# Fitting a minibinder to a greasy patch with a charged rim

This site on an HD domain-containing protein from a Chloroflexota bacterium posed a mixed chemical problem. Nonpolar side chains lay beside arginines and acidic residues, so a binder had to cover a greasy surface without stranding the neighbouring charges away from water.

Target sequence: MAREILGGFQLPDGVVRHSEGVHRVAAEAARLVSEAGIPLDRQLVESAALLHDIDKLEVRDRPAEHGLRGAVLLEQLGHPELAMPVASHPVSCLLDDDRFPRGWPSVLVAVADRHVAQCFLTVDERLDDMARRHPEYRGPIEAARRPARALAAQVAEAVGLEPPELVERLRAAWERGA

The starting 67-residue minibinder: GAEEELADESPEEYARTVERFARAGILSVEEAKRRLAAMLKRFGGRDPESARRIREAVERLEEEARR

Computed backbone of the complex, before any changes:
């Protein structure tokens, strides 16, 4: 289902590869959360992660709409349960109480996206890469750095891992599909 | 963990982050309140404005928990 939806958007190969990487990392994060005894719809996390960038071409000239437009597209396709994790995945959402990810699926998609560009990255490396590619967003990206690190660290704590241990688990998951 | 990642933040920024994690559902309301109370104990007499904002965060968390 999610892969069929992704294919229907005919996205550039780079966007597809990124989305598949985020999917693998989010799937591992979801597995760890479930093994820690936290109730979680793992299929929801995996689907939202795979589809989090379906709006990328449409909003390429309107980056402020990214995430929100993807959520609307998923609602229109009959998958409203995927909308919130997609809407709240952009890093700028971490700066706004009303946009901050709510629920484990939304948190895990956001954290997974903070670890993947075209390859696996740490949160800091990912944010540095984003700031280099989008210099106009350096201010908001720097403001989001501590919140993004803290969010990933809170996930590690919830699953009983130190932050570097979580990073290594996520890296391994990304690498298994590479 | 998360507390170490926030060690250098102001008490207000720390409280905002703790509240956000609780509202996100990835930190229990009880643990969030415990962290905020500990911050008030260490800090509240030295900065009344920060203490007030931290108490307001606790009140918001209690309101949210009633829903």
């Amino acid at each position: 289902m999610a892969r069929e939806i992704l294919g229907g958007f005919q996205l550039p190969d780079g966007v597809v590869r990124h989305s598949e990487g985020v999917h693998r990392v989010a799937a591992e994060a979801a597995r760890l959360v479930s093994e820690a005894g936290i109730p979680l719809d793992r299929q929801l996390v995996e689907s939202a992660a795979l589809l989090h960038d379906i709006d990328k071409l449409e909003v390429r000239d309107r980056p402020a709409e990214h995430g929100l437009r993807g959520a609307v597209l998923l609602e229109q396709l009959g998958h409203p349960e995927l909308a919130m994790p997609v809407a709240s995945h952009p890093v700028s959402c971490l700066l706004d109480d009303d946009r901050f990810p709510r629920g484990w699926p939304s948190v895990l998609v956001a954290v997974a996206d903070r670890h993947v560009a075209q390859c696996f990255l740490t949160v800091d490396e990912r944010l540095d890469d984003m700031a280099r590619r989008h210099p106009e967003y350096r201010g908001p990206i720097e403001a989001a750095r501590r919140p993004a690190r803290a969010l990933a660290a809170q996930v590690a704590e919830a699953v009983g891992l130190e932050p570097p241990e979580l990073v290594e688990r996520l890296r391994a998951a990304w690498e298994r599909g590479a | 963990g998360a507390e170490e990642e926030l060690a250098d933040e102001s008490p207000e920024e720390y409280a905002r982050t703790v509240e956000r994690f609780a509202r996100a559902g990835i930190l229990s309301v009880e643990e969030a309140k415990r962290r905020l109370a500990a911050m008030l104990k260490r800090f509240g007499g030295r900065d009344p404005e920060s203490a007030r904002r931290i108490r307001e965060a606790v009140e918001r968390l209690e309101e949210e928990a009633r829903r």

All structures and binding changes here were predicted by computer, not observed in experiments.

Initially, binder F21 in helix 2 lay against target F100, A150, L151 and Q154, while I26 in the next loop met target W104, V107 and Q154. Binder R20 and R35 formed salt bridges with target D97 and E157, respectively. A script chose the binder mutations, applying each set to the baseline, the best design so far.

## 1. E9->Q, F21->W and I26->H

Modelling E9->Q, F21->W and I26->H suggested much poorer binding. Binder loop residue E9 had rested against target R146, while F21 and I26 had covered the nonpolar patch. The mutant could not be placed reliably, so its contacts were unknown. Tryptophan may have been too bulky, or histidine too polar.

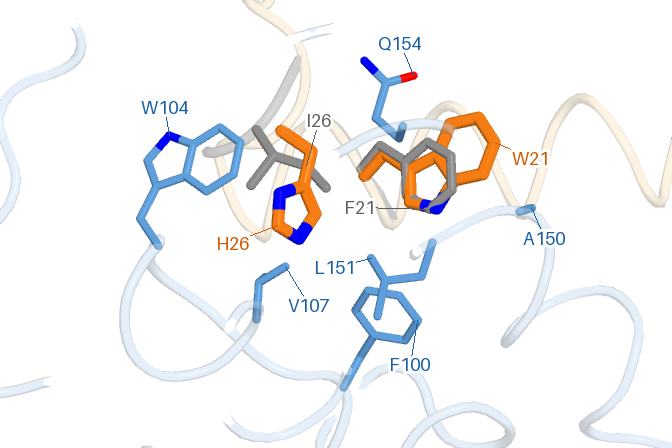
F21->W and I26->H overlaid on the earlier pose, with old side chains gray, new ones orange and target residues, including F100, W104 and L151, blue. Each close-up shows one of several predicted models, with close polar atoms joined by dashes; the discussion ignores those that don't recur across predictions.

## 2. E5->M and L27->D

With E5->M and L27->D, the complex was predicted to be far less stable. In binder helix 1, E5 had leaned on target R149 and A150, whereas methionine only grazed A150. Binder loop position 27 brushed target Q154 both before and after. Lost packing may have mattered, or aspartate may have unsettled the loop carrying I26.

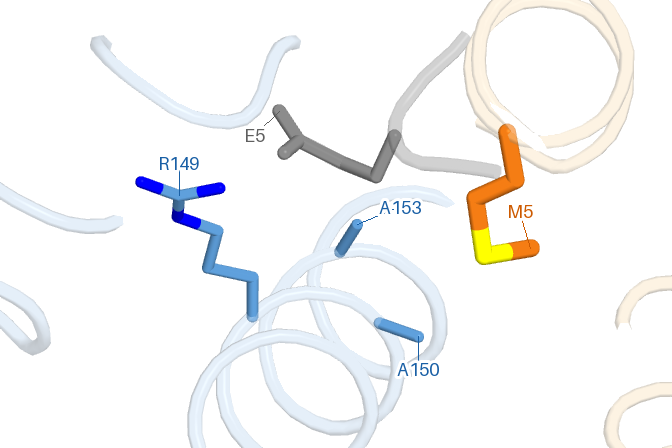
E5->M beside target R149, A150 and A153.

## 3. E31->S, R35->Y and M39->Y

For E31->S, R35->Y and M39->Y, the predicted call was enhanced binding. All three sat in binder helix 3. Position 31, previously without a steady contact, now hydrogen-bonded to target E157. Position 35 traded its salt bridge with E157 for a hydrogen bond to target Q154, and binder R34 took over the bridge. Position 39 stayed off the interface, and binder A2 lost contact with Q154.

The richer polar network plausibly helped, as might removing an acid near E157, though no mutation could be credited alone. This mutant became the baseline.

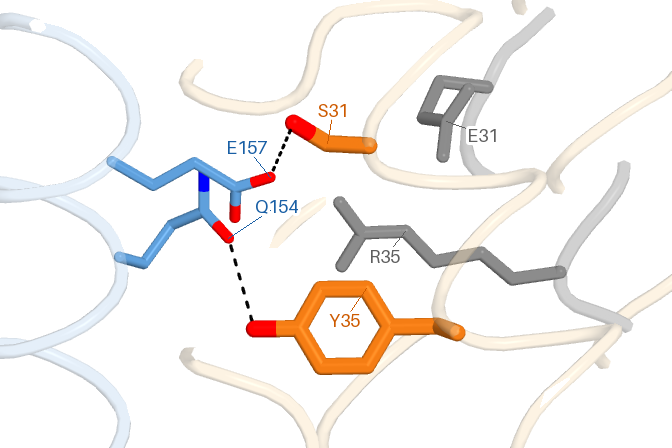
R35->Y and E31->S with target Q154 and E157.

## 4. E9->F and R55->E

Following E9->F and R55->E, the modelled complex was more stable. Binder E9 had both touched target R146 and paired with its charge. Phenylalanine, whose flat ring suits an arginine neighbour, kept the packing, while binder E13 supplied a new salt bridge to R146. Binder G1 gained a backbone hydrogen bond to target E162, and binder E5 moved from target R149 and A150 to A153.

Position 55, in binder helix 4, made no lasting contact either way, but an indirect contribution remained possible. Both mutations were carried forward.

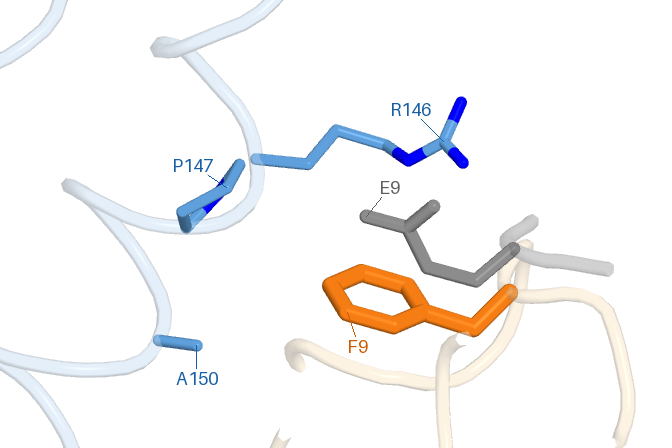
E9->F beside target R146, P147 and A150.

## 5. F9->E, F21->M and S31->Y

It seemed that F9->E, F21->M and S31->Y left predicted affinity far lower. In the baseline, these positions had met target R146, the patch around F100, and E157, respectively. No trustworthy pose emerged for the mutant. Since earlier designs had docked with E9, the likelier culprits were losing the rigid ring at 21 or crowding position 31 with tyrosine.

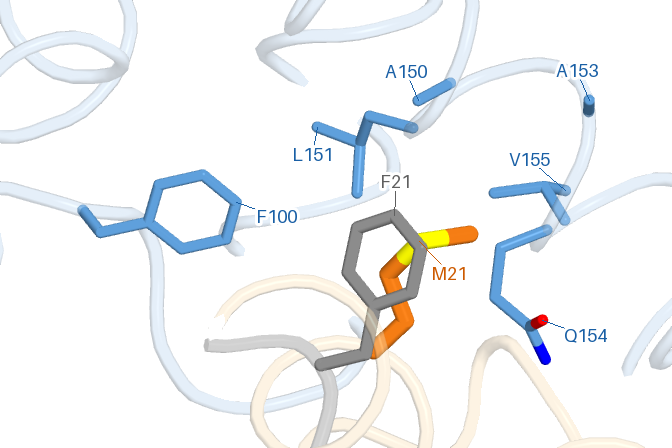
F21->M overlaid on the earlier pose, near target F100, A150, L151 and Q154.

## 6. F21->I and Y35->K

Introducing F21->I and Y35->K was predicted to lower binding sharply. Isoleucine reached the same target residues as F21, while lysine replaced tyrosine's hydrogen bond and packing at target Q154 with a salt bridge to E157. New contacts formed with target R146, P147 and R149, but binder G1 and A2 lost their hold. Perhaps a branched side chain filled the patch less well than a ring, or Q154 missed its tyrosine partner.

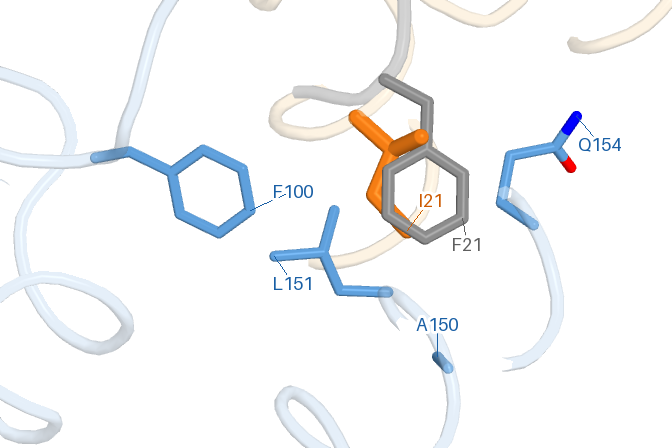
F21->I among target F100, A150, L151 and Q154.

## 7. S31->A and E59->A

Modelling S31->A and E59->A suggested essentially unchanged binding, and the baseline stayed. Binder A31 still nestled against target E157 without serine's hydrogen bond, implying that the bond was dispensable. Binder E3 also no longer sat near the like charge of E157, which may have offset a loss. Position 59, in binder helix 4, remained off the interface.

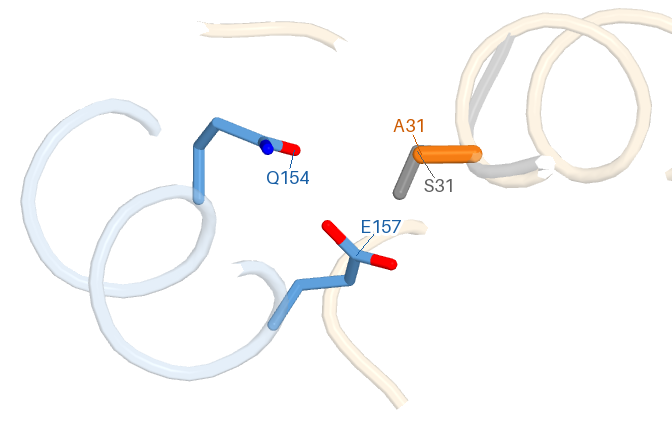
S31->A with target Q154 and E157.

## 8. I26->V and Y35->F

Once the binder acquired I26->V and Y35->F, the complex was expected to be much less stable. Binder I26 had touched target W104, V107 and Q154, and both its backbone and Y35 had hydrogen-bonded to Q154. The mutant shifted position, leaving V26 without a steady partner and F35 just grazing target A71. Shortening one side chain and removing the other's hydroxyl may have loosened the grip around Q154.

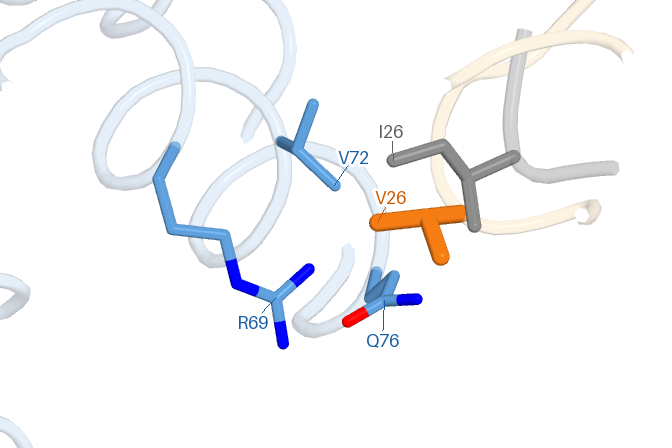
I26->V near target R69, V72 and Q76, with the old binder overlaid on the new pose.

## 9. L6->A, D8->E and E13->A

The prediction for L6->A, D8->E and E13->A was greatly reduced binding. Binder L6 had only brushed target A150, but D8 in the loop and E13 in helix 2 had both formed salt bridges with target R146. The mutant found no dependable placement. Removing one acid and lengthening the other could have disrupted that pairing, although leucine might also have supported the binder's fold.

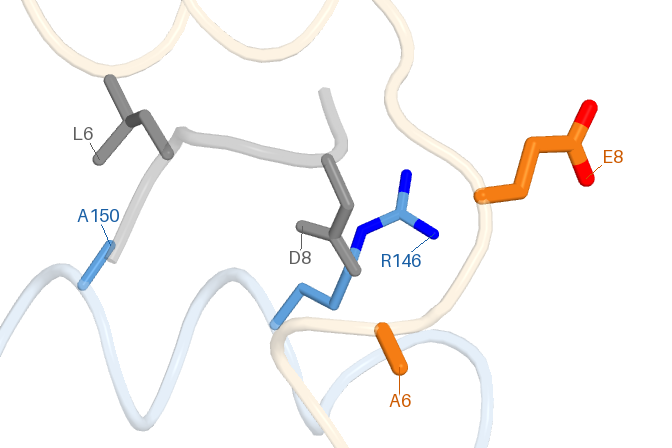
L6->A and D8->E overlaid on the earlier pose, beside target R146 and A150.

## 10. E5->Q, L6->F and Y35->T

After E5->Q, L6->F and Y35->T, the computed complex was far less stable. Binder E5 had rested on target A153, L6 had skimmed A150, and Y35 had held Q154. The new arrangement was too uncertain to read. Threonine retained a hydroxyl but probably lacked tyrosine's reach, and a bulky ring may have disturbed helix 1.

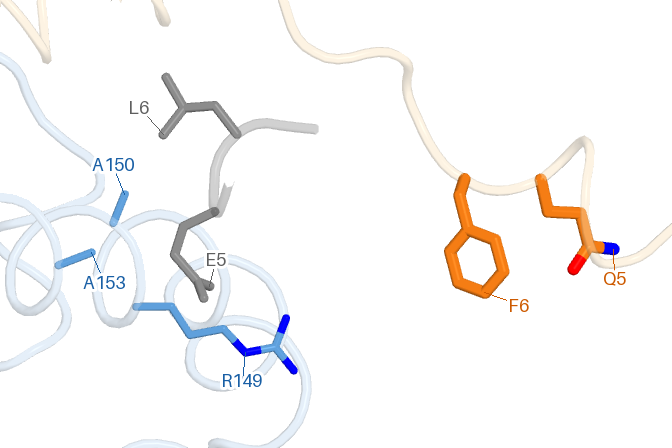
L6->F and E5->Q overlaid on the earlier pose, near target R149, A150 and A153.

## 11. E5->F and E13->D

E5->F and E13->D appeared to leave predicted affinity about where it was. Binder F5 extended beyond target A153 to R149, A150 and P163, and the shorter acid at 13 kept the salt bridge to target R146. Binder G1, however, lost its hydrogen bond to target E162. Wider contact brought no net gain, and neither mutation was kept.

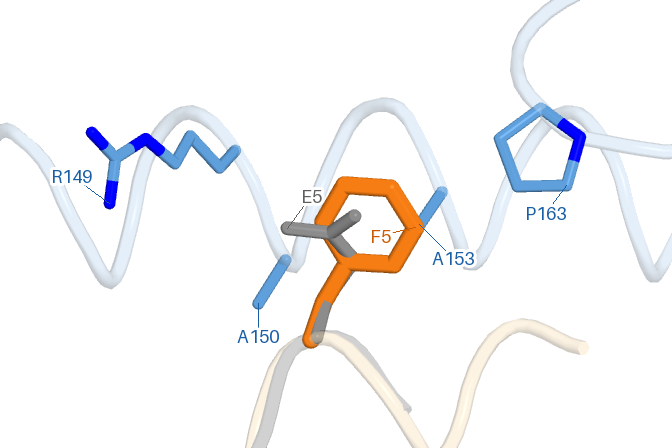
E5->F with target R149, A150, A153 and P163.

## 12. Y39->F and A65->R

Introducing Y39->F and A65->R was predicted to leave binding roughly intact. These positions, in binder helices 3 and 4, had no persistent target contact before or after, which probably explained why losing a hydroxyl and adding a charge mattered little. The baseline was retained.

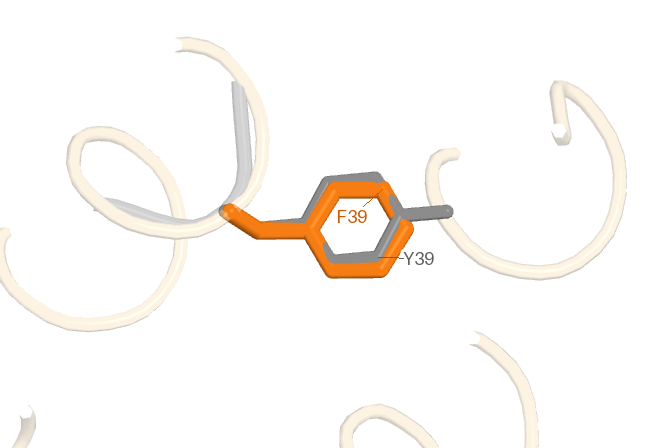
Y39->F, with no target residue close enough to draw.

## 13. I26->V and S31->N

Calculations on I26->V and S31->N pointed to much poorer binding. The binder shifted, with position 26 losing target W104, V107 and Q154, and position 31 losing target E157. The bond from binder G1 to target E162 also disappeared. Both valine mutants had now moved, suggesting that isoleucine's extra reach mattered, although I26->V was never tested alone.

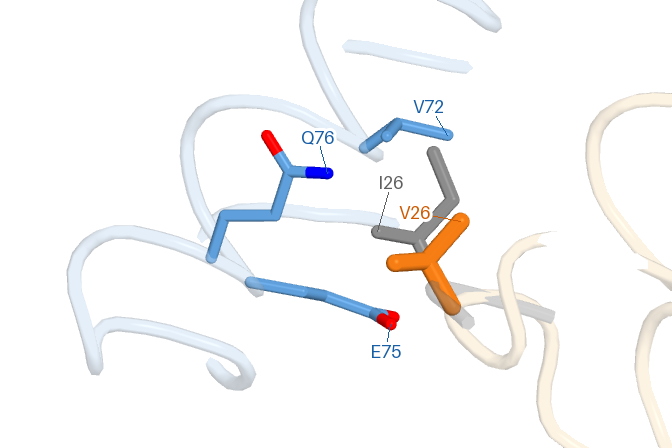
I26->V near target V72, E75 and Q76, with the old binder overlaid on the new pose.

## 14. G1->M, A2->S and F9->M

With G1->M, A2->S and F9->M, the complex was predicted to be far less stable. Binder G1 had bonded to target E162, A2 had tucked against target A153 and E157, and F9 had covered target R146. No convincing pose remained. A bulkier tip and a polar serine may have fitted badly, and flexible methionine may have been a poor substitute for the ring.

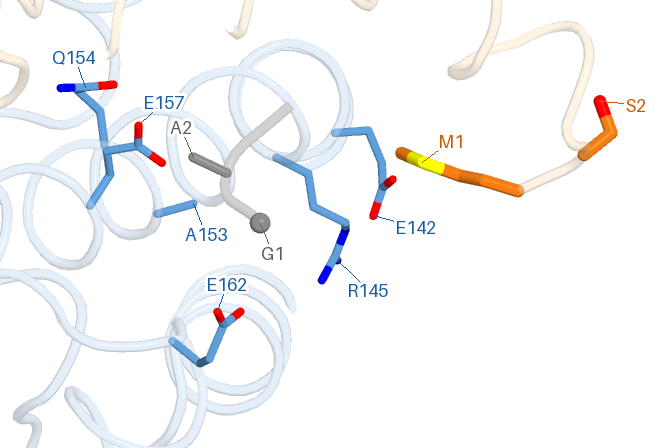
G1->M and A2->S overlaid on the earlier pose, with target residues including A153, E157 and E162.

## 15. G1->M, A2->S and Y14->L

For G1->M, A2->S and Y14->L, the predicted call was sharply reduced binding. Binder M1 lay against target A150 instead of bonding to E162, and S2 lost alanine's contacts. Binder E5 and S31 also lost their packing on target A153 and E157, respectively. The repeated result cast suspicion on the terminal pair, though position 14, off the interface in both forms, might have affected binder helix 2.

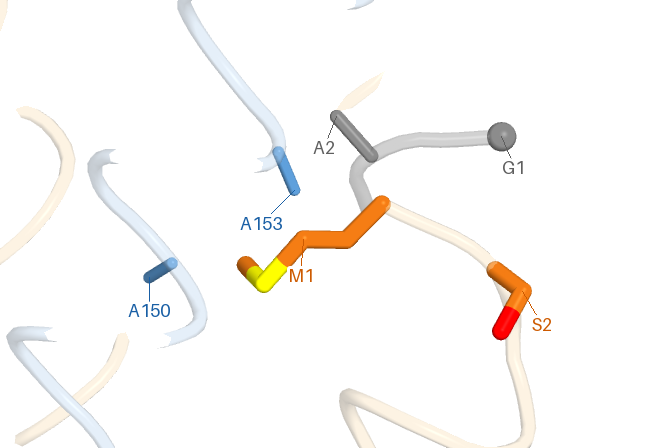
G1->M and A2->S near target A150 and A153, with the old binder overlaid on the new pose.

## What this target wants

Mutant 4 was the best design, carrying E9->F, E31->S, R35->Y, M39->Y and R55->E. It was predicted to bind far better than the starting design, with a confidently modelled interface.

Final sequence: GAEEELADFSPEEYARTVERFARAGILSVESAKRYLAAYLKRFGGRDPESARRIEEAVERLEEEARR

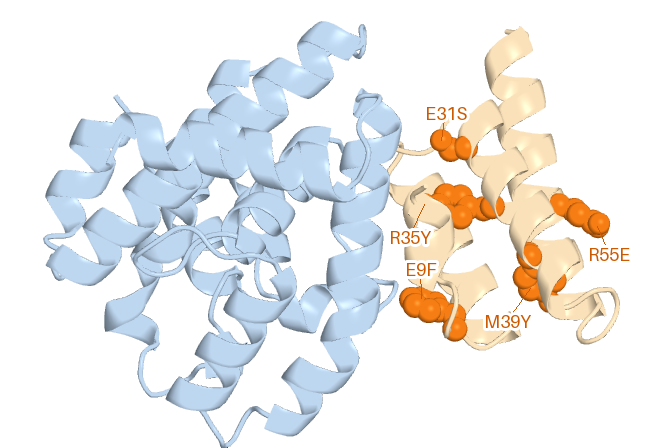
The whole final complex, with the target pale blue, the binder pale orange and side chains changed from the start as orange spheres.

The predictions favored a nonpolar centre, with binder F21 against target F100 and L151, and binder I26 against target W104 and V107. Binder R20 and A24, never varied, added packing on F100 and hydrogen bonds to the target backbone.

At the rim, they favored a ring at binder position 9 and acids at 8 and 13 around target R146, with either aspartate or glutamate serving at 13. Target Q154 was best partnered by binder Y35, and target E157 by binder R34 with a small serine or alanine at 31. Small residues also suited binder positions 1 and 2.

Because mutations came in groups, the warnings were inferences. The predictions argued against replacing binder F21 or Y35, making I26 shorter or polar, and enlarging position 31 or the residues at the N-terminal tip.